Designing a minibinder for the bleomycin resistance protein

The target is the bleomycin resistance protein from Actinomycetes.

Target sequence: MSCSRPDIGPPVPLLRIFDVAGALEFYCDYLGFRRDWEHRFEPDLPAYIQVSRSDVVLHLTEHYGDGSPNTVLWIPVGDVDALHAELIGRRHGYSRPGIENDAPGGPTMTVVDPFGNQLRFCQRAGDVEDPQQRHRRSDIRPGAAHLQRQT

Starting binder sequence: GINMNEFMEEFEEAFNLIQELARKGEIEEAEEAKREALEKMRREIGPGDEQLQQQLRAREKALKRLIAKYAQ

Co-folded model of the target and the binder:
């Protein structure tokens, strides 16, 4: 039997929620996460739920004190433009997200859940993009659309 | 206008009060506390803050479901 250092996996963020139905509508119906499991110590006690999509695993908790208010997650994404198009195409009552092309770390789409938690989906360097395509995409999207709408 | 942190703190206080009233079976009192809290926060948000207005609508749904859970 060999001795080896135990592995440590990636962190799983805990996000404070106040409404299970509202949380599942946002994370599963809107953002396309899968509802993996739900736990309660007793049927009438706070819920603790795991949702996931791709490599992202989140815990949604009704427990007081488990999550900080206004938690912000920075989430690398393979193709932020594709994710944006997916969200714009879905039926929902949420604000329409935009992409900030000059954000630190690259083009970033911020989505805010019904409980104030912020998901900042940031384009991973080297995925889908090449320097020439990234440059053209960055130059066109947010500034041009803003100016065009006013003229 | 109220910022997101102030909104969150105010909502947490309202949520806890309404939950305690509903858990005790004081459903009419919970509904009144809900109405008062939502009206106060609506005034504090002010016009034009679309993000906080959306947050308030989501919180109203959460409070309705909270009271309904205990009103069965």

Every structure and outcome here is computed rather than measured.

Q: With the starting binder as our baseline, is binding diminished in the variant carrying M8V and Q54M?

A: Yes, predicted binding is diminished. In the binder's first helix, M8 rests against target P69 and F115, whereas the shorter valine reaches only P69. In its third helix, Q54 hydrogen-bonds to target S95 and the G93 backbone. Methionine lies along target G93, Y94 and S95 without those bonds. Either loss could be responsible.

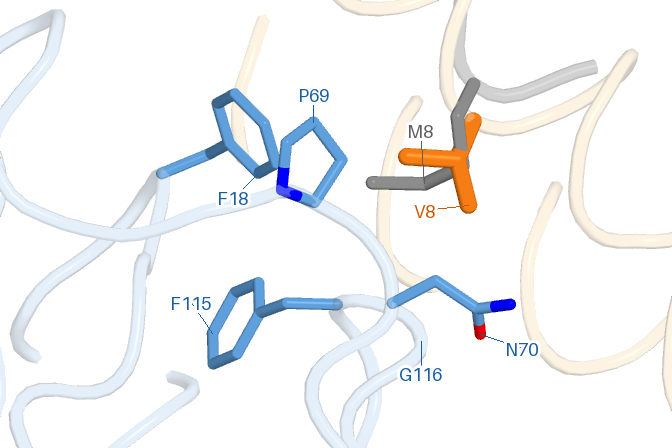
M8V near target P69 and F115, with the old side chain in gray, the new one in orange and target residues in blue. Here and below, any dashes link polar atoms that lie close in one sampled model; the discussion ignores those that don't recur across predictions.

Q: Would dropping M4I from the panel mean missing a better binder?

A: No, drop it; modelled binding declines. M4, in the binder's first helix, only grazes target N70, and isoleucine sits more fully against it. That added contact does not explain the decline.

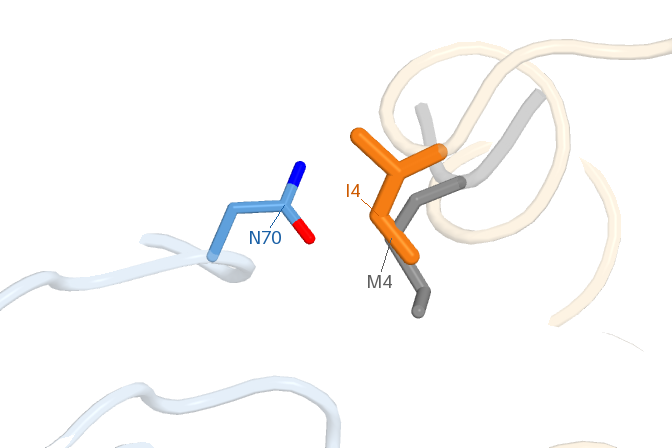
M4I beside target N70.

Q: Is the variant with Q51F and A62N worth pursuing for binding?

A: No, it is predicted to bind worse. In the binder's third helix, Q51 brushes target V112, while A62 nestles against target F18 and D19. The variant cannot be placed reliably, so its contacts are unknown. A larger, polar asparagine may fit poorly beside the F18 ring, but Q51F could also be responsible.

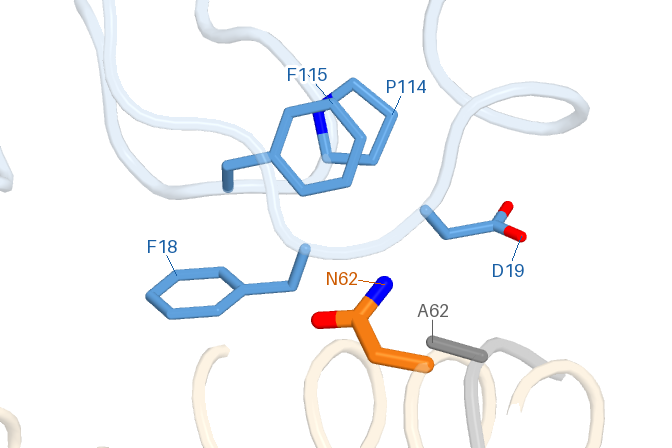
A62N with target F18, D19, P114 and F115.

Q: Is binding enhanced by E12W together with R65K?

A: No, computed binding is greatly diminished. Binder E12, in the first helix, forms a salt bridge with target R16 and touches F18 and Y64. Binder R65, in the third, pairs with the target's acidic D19 and E25 and touches A21. No dependable bound structure emerges for the variant. Tryptophan removes a charge, and lysine lacks arginine's broad hydrogen-bonding head, so either might disrupt these pairings.

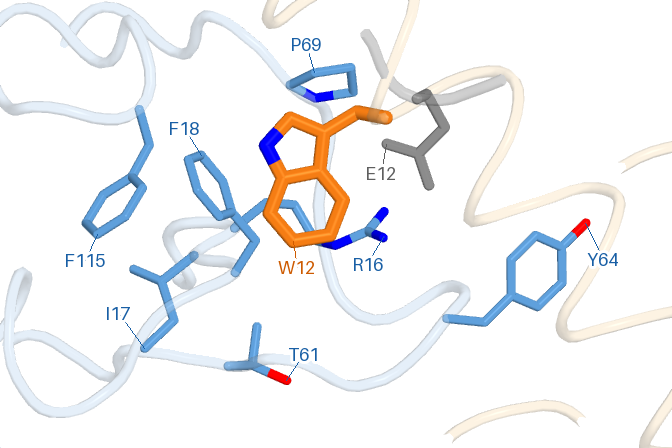
E12W among target R16, F18 and Y64.

Q: If the baseline acquires M8V and R65N, which direction would binding move?

A: Steeply downward, the prediction says. M8 normally meets target P69 and F115, and R65 bridges target D19 and E25, but where their replacements sit is uncertain. A short, neutral asparagine cannot form salt bridges, which may explain why M8V fares worse in this pairing than with Q54M.

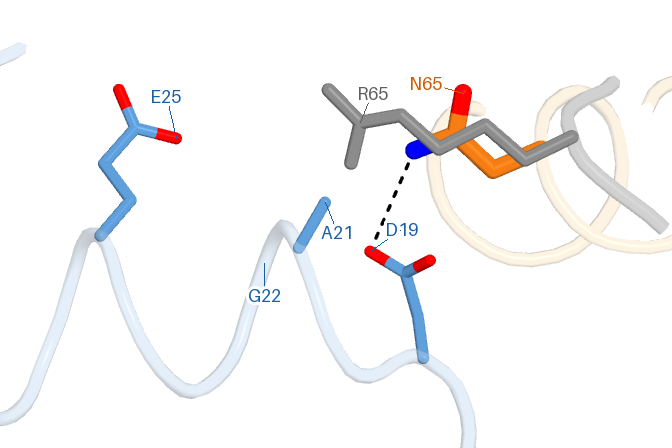
R65N near target D19, A21 and E25.

Q: Is binding diminished in the variant with Q55L and K69L?

A: Yes, severely, according to the model. Both mutations lie in the third helix. Q55 hydrogen-bonds to the target backbone at D113 and G116, while K69 sits near target R40, another positive charge. Leucines would remove both the bonds and the possible repulsion. The bonds may matter more, though there is no trustworthy pose to check.

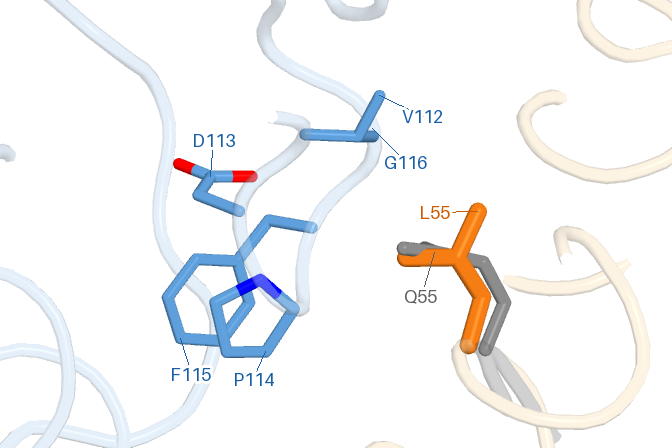
Q55L beside target V112, D113 and G116.

Q: Suppose I leave A58F out of the panel. Would I miss a better binder?

A: Yes, keep it; it is predicted to bind far better. A58, in the binder's third helix, touches only target P114. Phenylalanine keeps that contact and reaches target Y94 as well. Aromatic rings fit well against proline and tyrosine, so the gain probably comes from burying more nonpolar surface, even though binder E12 loses touch with target F18. A58F joins the baseline.

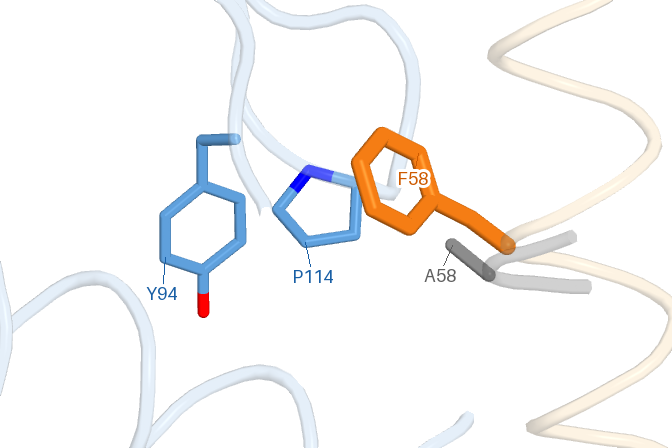
A58F with target Y94 and P114.

Q: Is the variant combining M4Y and R65H worth pursuing?

A: No, its expected binding is much weaker. Binder position 4 leans on target N70 before and after. H65 touches and hydrogen-bonds to target D19, but loses arginine's salt bridges to D19 and E25 and its contact with A21. That suggests the shorter, mostly neutral histidine serves this acidic patch poorly, although M4Y may contribute.

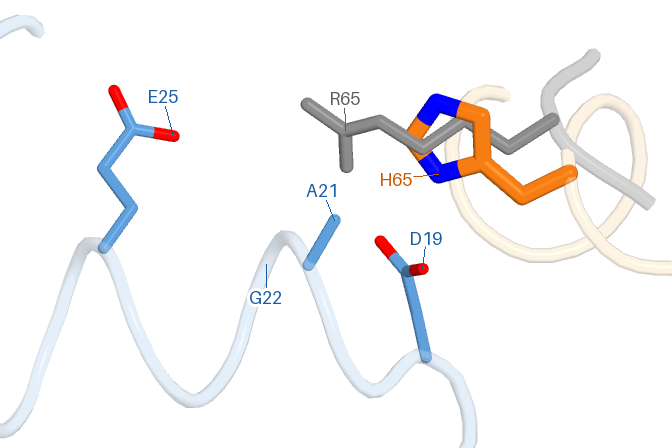
R65H near target D19, A21 and E25.

Q: Does Q55M enhance binding?

A: No, predicted binding falls sharply. Methionine settles against target V112, but has no amide to reproduce glutamine's bonds to the D113 and G116 backbone. The interface also shifts: binder R59 and A62 leave target F18, and R59 loses its bond to the F115 backbone. New contacts from binder M8, E12 and K61, to target F115, F18 and E25 respectively, apparently cannot compensate.

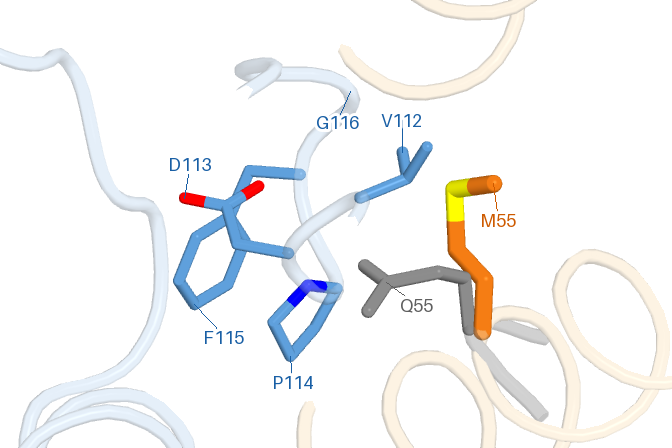
Q55M near target V112, D113 and G116, with the old binder laid onto the new pose.

Q: Imagine the baseline acquires N3S and E12Y. Which way would binding move?

A: Upward, by the prediction. Binder position 3, in a loop, makes no lasting target contact with either side chain. At position 12, tyrosine gives up the salt bridge to target R16 and the contact with Y64, and instead lies against R16 and F18. A ring suits those flat side chains and plausibly explains the gain, though an indirect effect of N3S remains possible. Both mutations join the baseline.

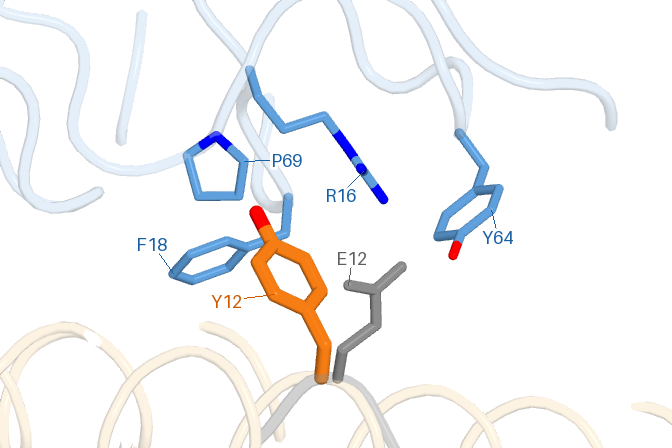
E12Y among target R16, F18 and Y64.

Q: Is binding diminished in the F58L variant?

A: Yes, modelled binding is greatly diminished. F58 spans target Y94 and P114, whereas with leucine the binder finds no convincing placement. Hydrophobic character alone seems insufficient here, and the ring's reach and flat face probably matter.

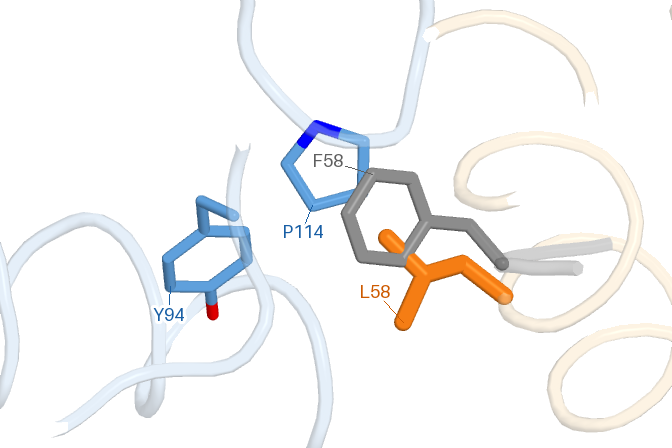
F58L with target Y94 and P114.

Q: If I set aside the variant with N5S and A62L, do I miss a better binder?

A: No, let it go; computed binding declines steeply. N5, in the binder's first helix, hydrogen-bonds to target N70, and A62 fits against target F18 and D19. The variant's contacts are unresolved. Serine may be too short for the bond, or leucine too bulky for alanine's place.

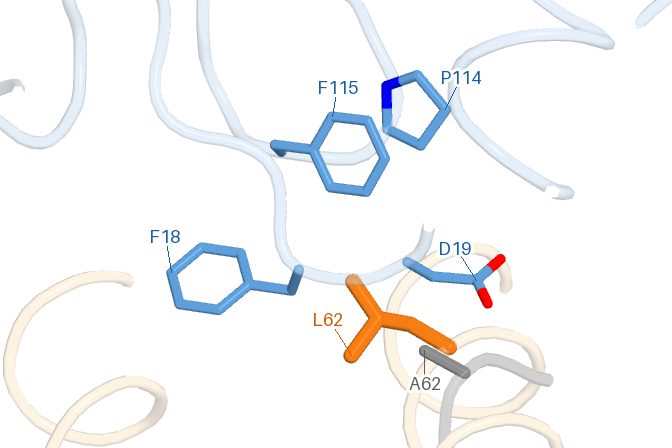
A62L beside target F18, D19 and F115.

Q: Is F58N worth pursuing for binding?

A: No, it is expected to bind far worse. A small polar amide replaces the ring that covers target Y94 and P114, and the model cannot settle on a pose. Like alanine and leucine, asparagine probably offers too little flat, nonpolar surface.

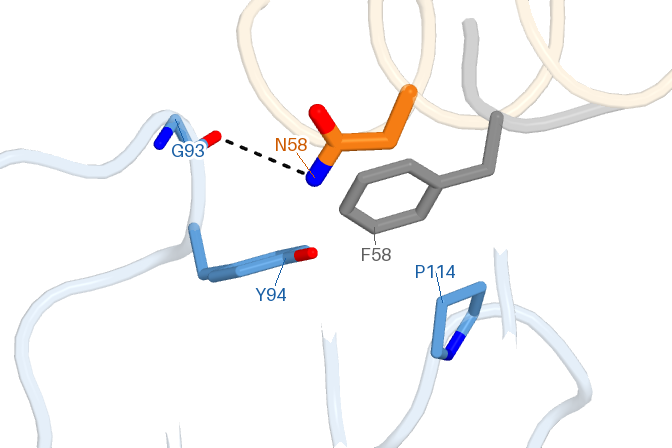
F58N near target G93, Y94 and P114.

Q: Is binding enhanced in the Q55F variant?

A: No, it is much reduced in the prediction. Phenylalanine's side chain cannot make glutamine's hydrogen bonds to target D113 and G116, and no reliable arrangement emerges. This stretch of target backbone appears to need a polar partner.

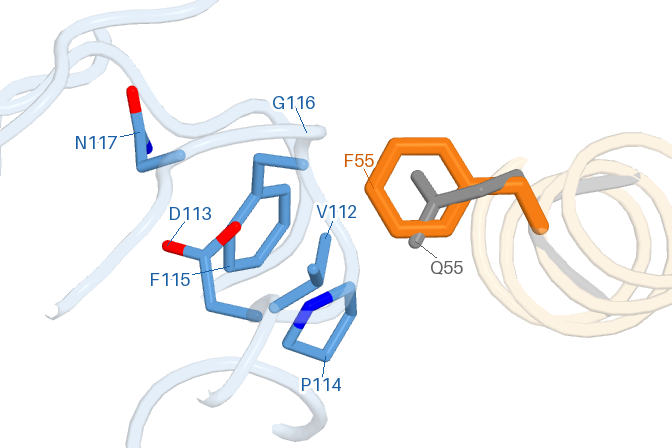
Q55F near target D113 and G116, with the variant laid onto the earlier design's pose.

Q: Were the baseline to acquire M4R and Q54M, where would binding go?

A: Far downward, as modelled. Binder position 4 only skims target N70 either way. M54 touches target P114 in place of glutamine's bonds to G93 and S95. Binder Q55 also loses its bonds to target D113 and G116, as does binder R59 to target P114. Q54 may help hold this network in register, though neither mutation is tested alone.

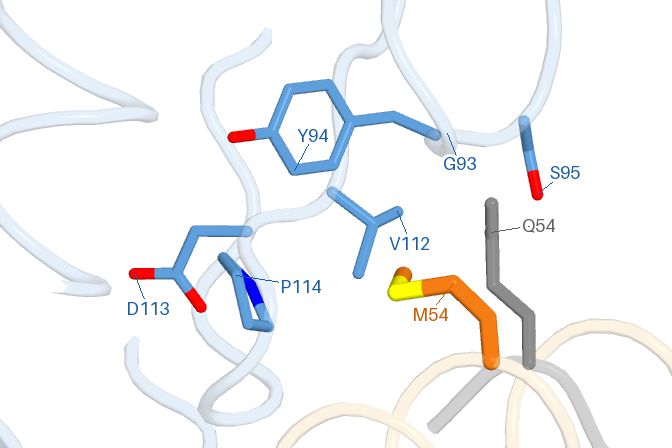
Q54M among target G93, S95 and P114.

Q: Does Y12W diminish binding?

A: Yes, predicted binding is weaker. Tryptophan rests on target R16 and F18 just as tyrosine does, so the contacts do not explain the difference. Its larger ring system may simply fit less well.

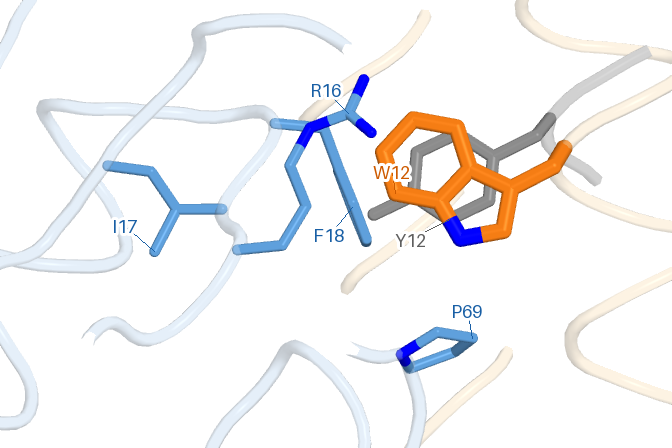
Y12W beside target R16 and F18.

Q: Would passing over the variant with Y12E and A62L cost us a better binder?

A: No, drop it; expected binding is far weaker. Glutamate restores the salt bridge to target R16 and touches F18 and Y64. L62 keeps target D19 but trades F18 for F115. Binder R59 makes the same trade, and binder R65 no longer nestles against target D19 and A21. Because the earlier change to tyrosine accompanies a smaller gain than this loss, leucine's bulk probably contributes.

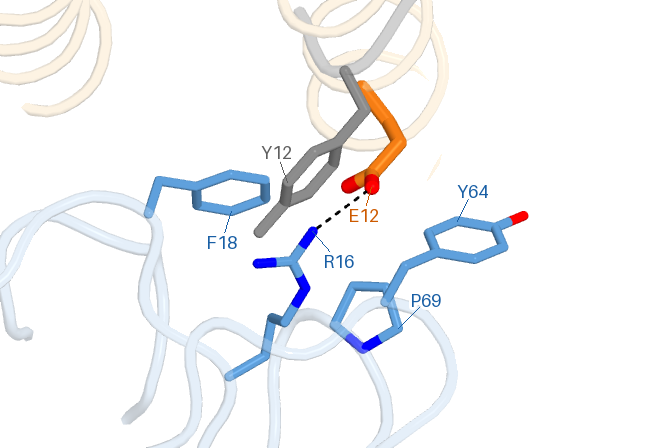
Y12E among target R16, F18 and Y64.

Q: Is the Q55R variant worth pursuing?

A: No, it is computed to bind much worse. Glutamine bonds to the target backbone at D113 and G116, while the arginine variant cannot be positioned with any certainty. Arginine can donate hydrogen bonds too, so polarity alone seems insufficient. Glutamine's length and neutral amide may be what fit.

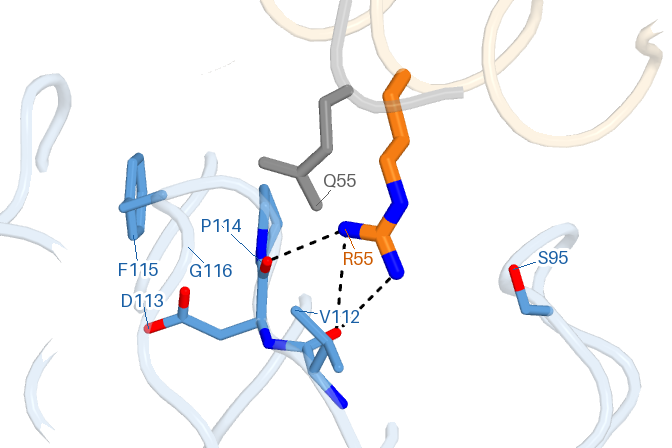
Q55R near target V112, D113 and G116.

The best design overall carries N3S, E12Y and A58F. Its interface is confidently modelled, and it is predicted to bind far better than the starting binder.

Final binder sequence: GISMNEFMEEFYEAFNLIQELARKGEIEEAEEAKREALEKMRREIGPGDEQLQQQLRFREKALKRLIAKYAQ

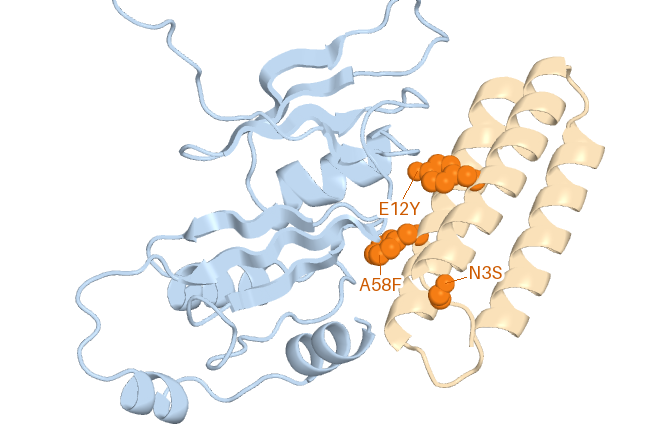
The final complex, with the target in pale blue, the binder in pale orange and the side chains changed by N3S, E12Y and A58F as orange spheres.

For this target, the predictions favor aromatic rings at particular sites, with the polar contacts around them preserved. The clearest case is phenylalanine at binder position 58, against target Y94 and P114, where alanine, leucine and asparagine all do far worse. At position 12 they favor tyrosine over tryptophan, and probably over glutamate, against target R16 and F18. Binder F11 and F15 also meet target F18, though their importance is untested.

Among polar contacts, the predictions most clearly favor glutamine at position 55, bonded to the target backbone at D113 and G116. Binder R59, never mutated, bonds to the same stretch. Paired mutations give more tentative support to keeping binder Q54 for target G93 and S95, binder R65 for the acidic D19 and E25, and a small alanine at position 62 beside target F18 and D19. The same caution applies to binder N5 and M8, which meet target N70 and P69.

The predictions argue against trading those glutamines for greasy side chains, putting arginine at position 55, shortening or neutralizing R65, and enlarging A62. Nothing tried at position 4 yields a better design, even where it adds contact.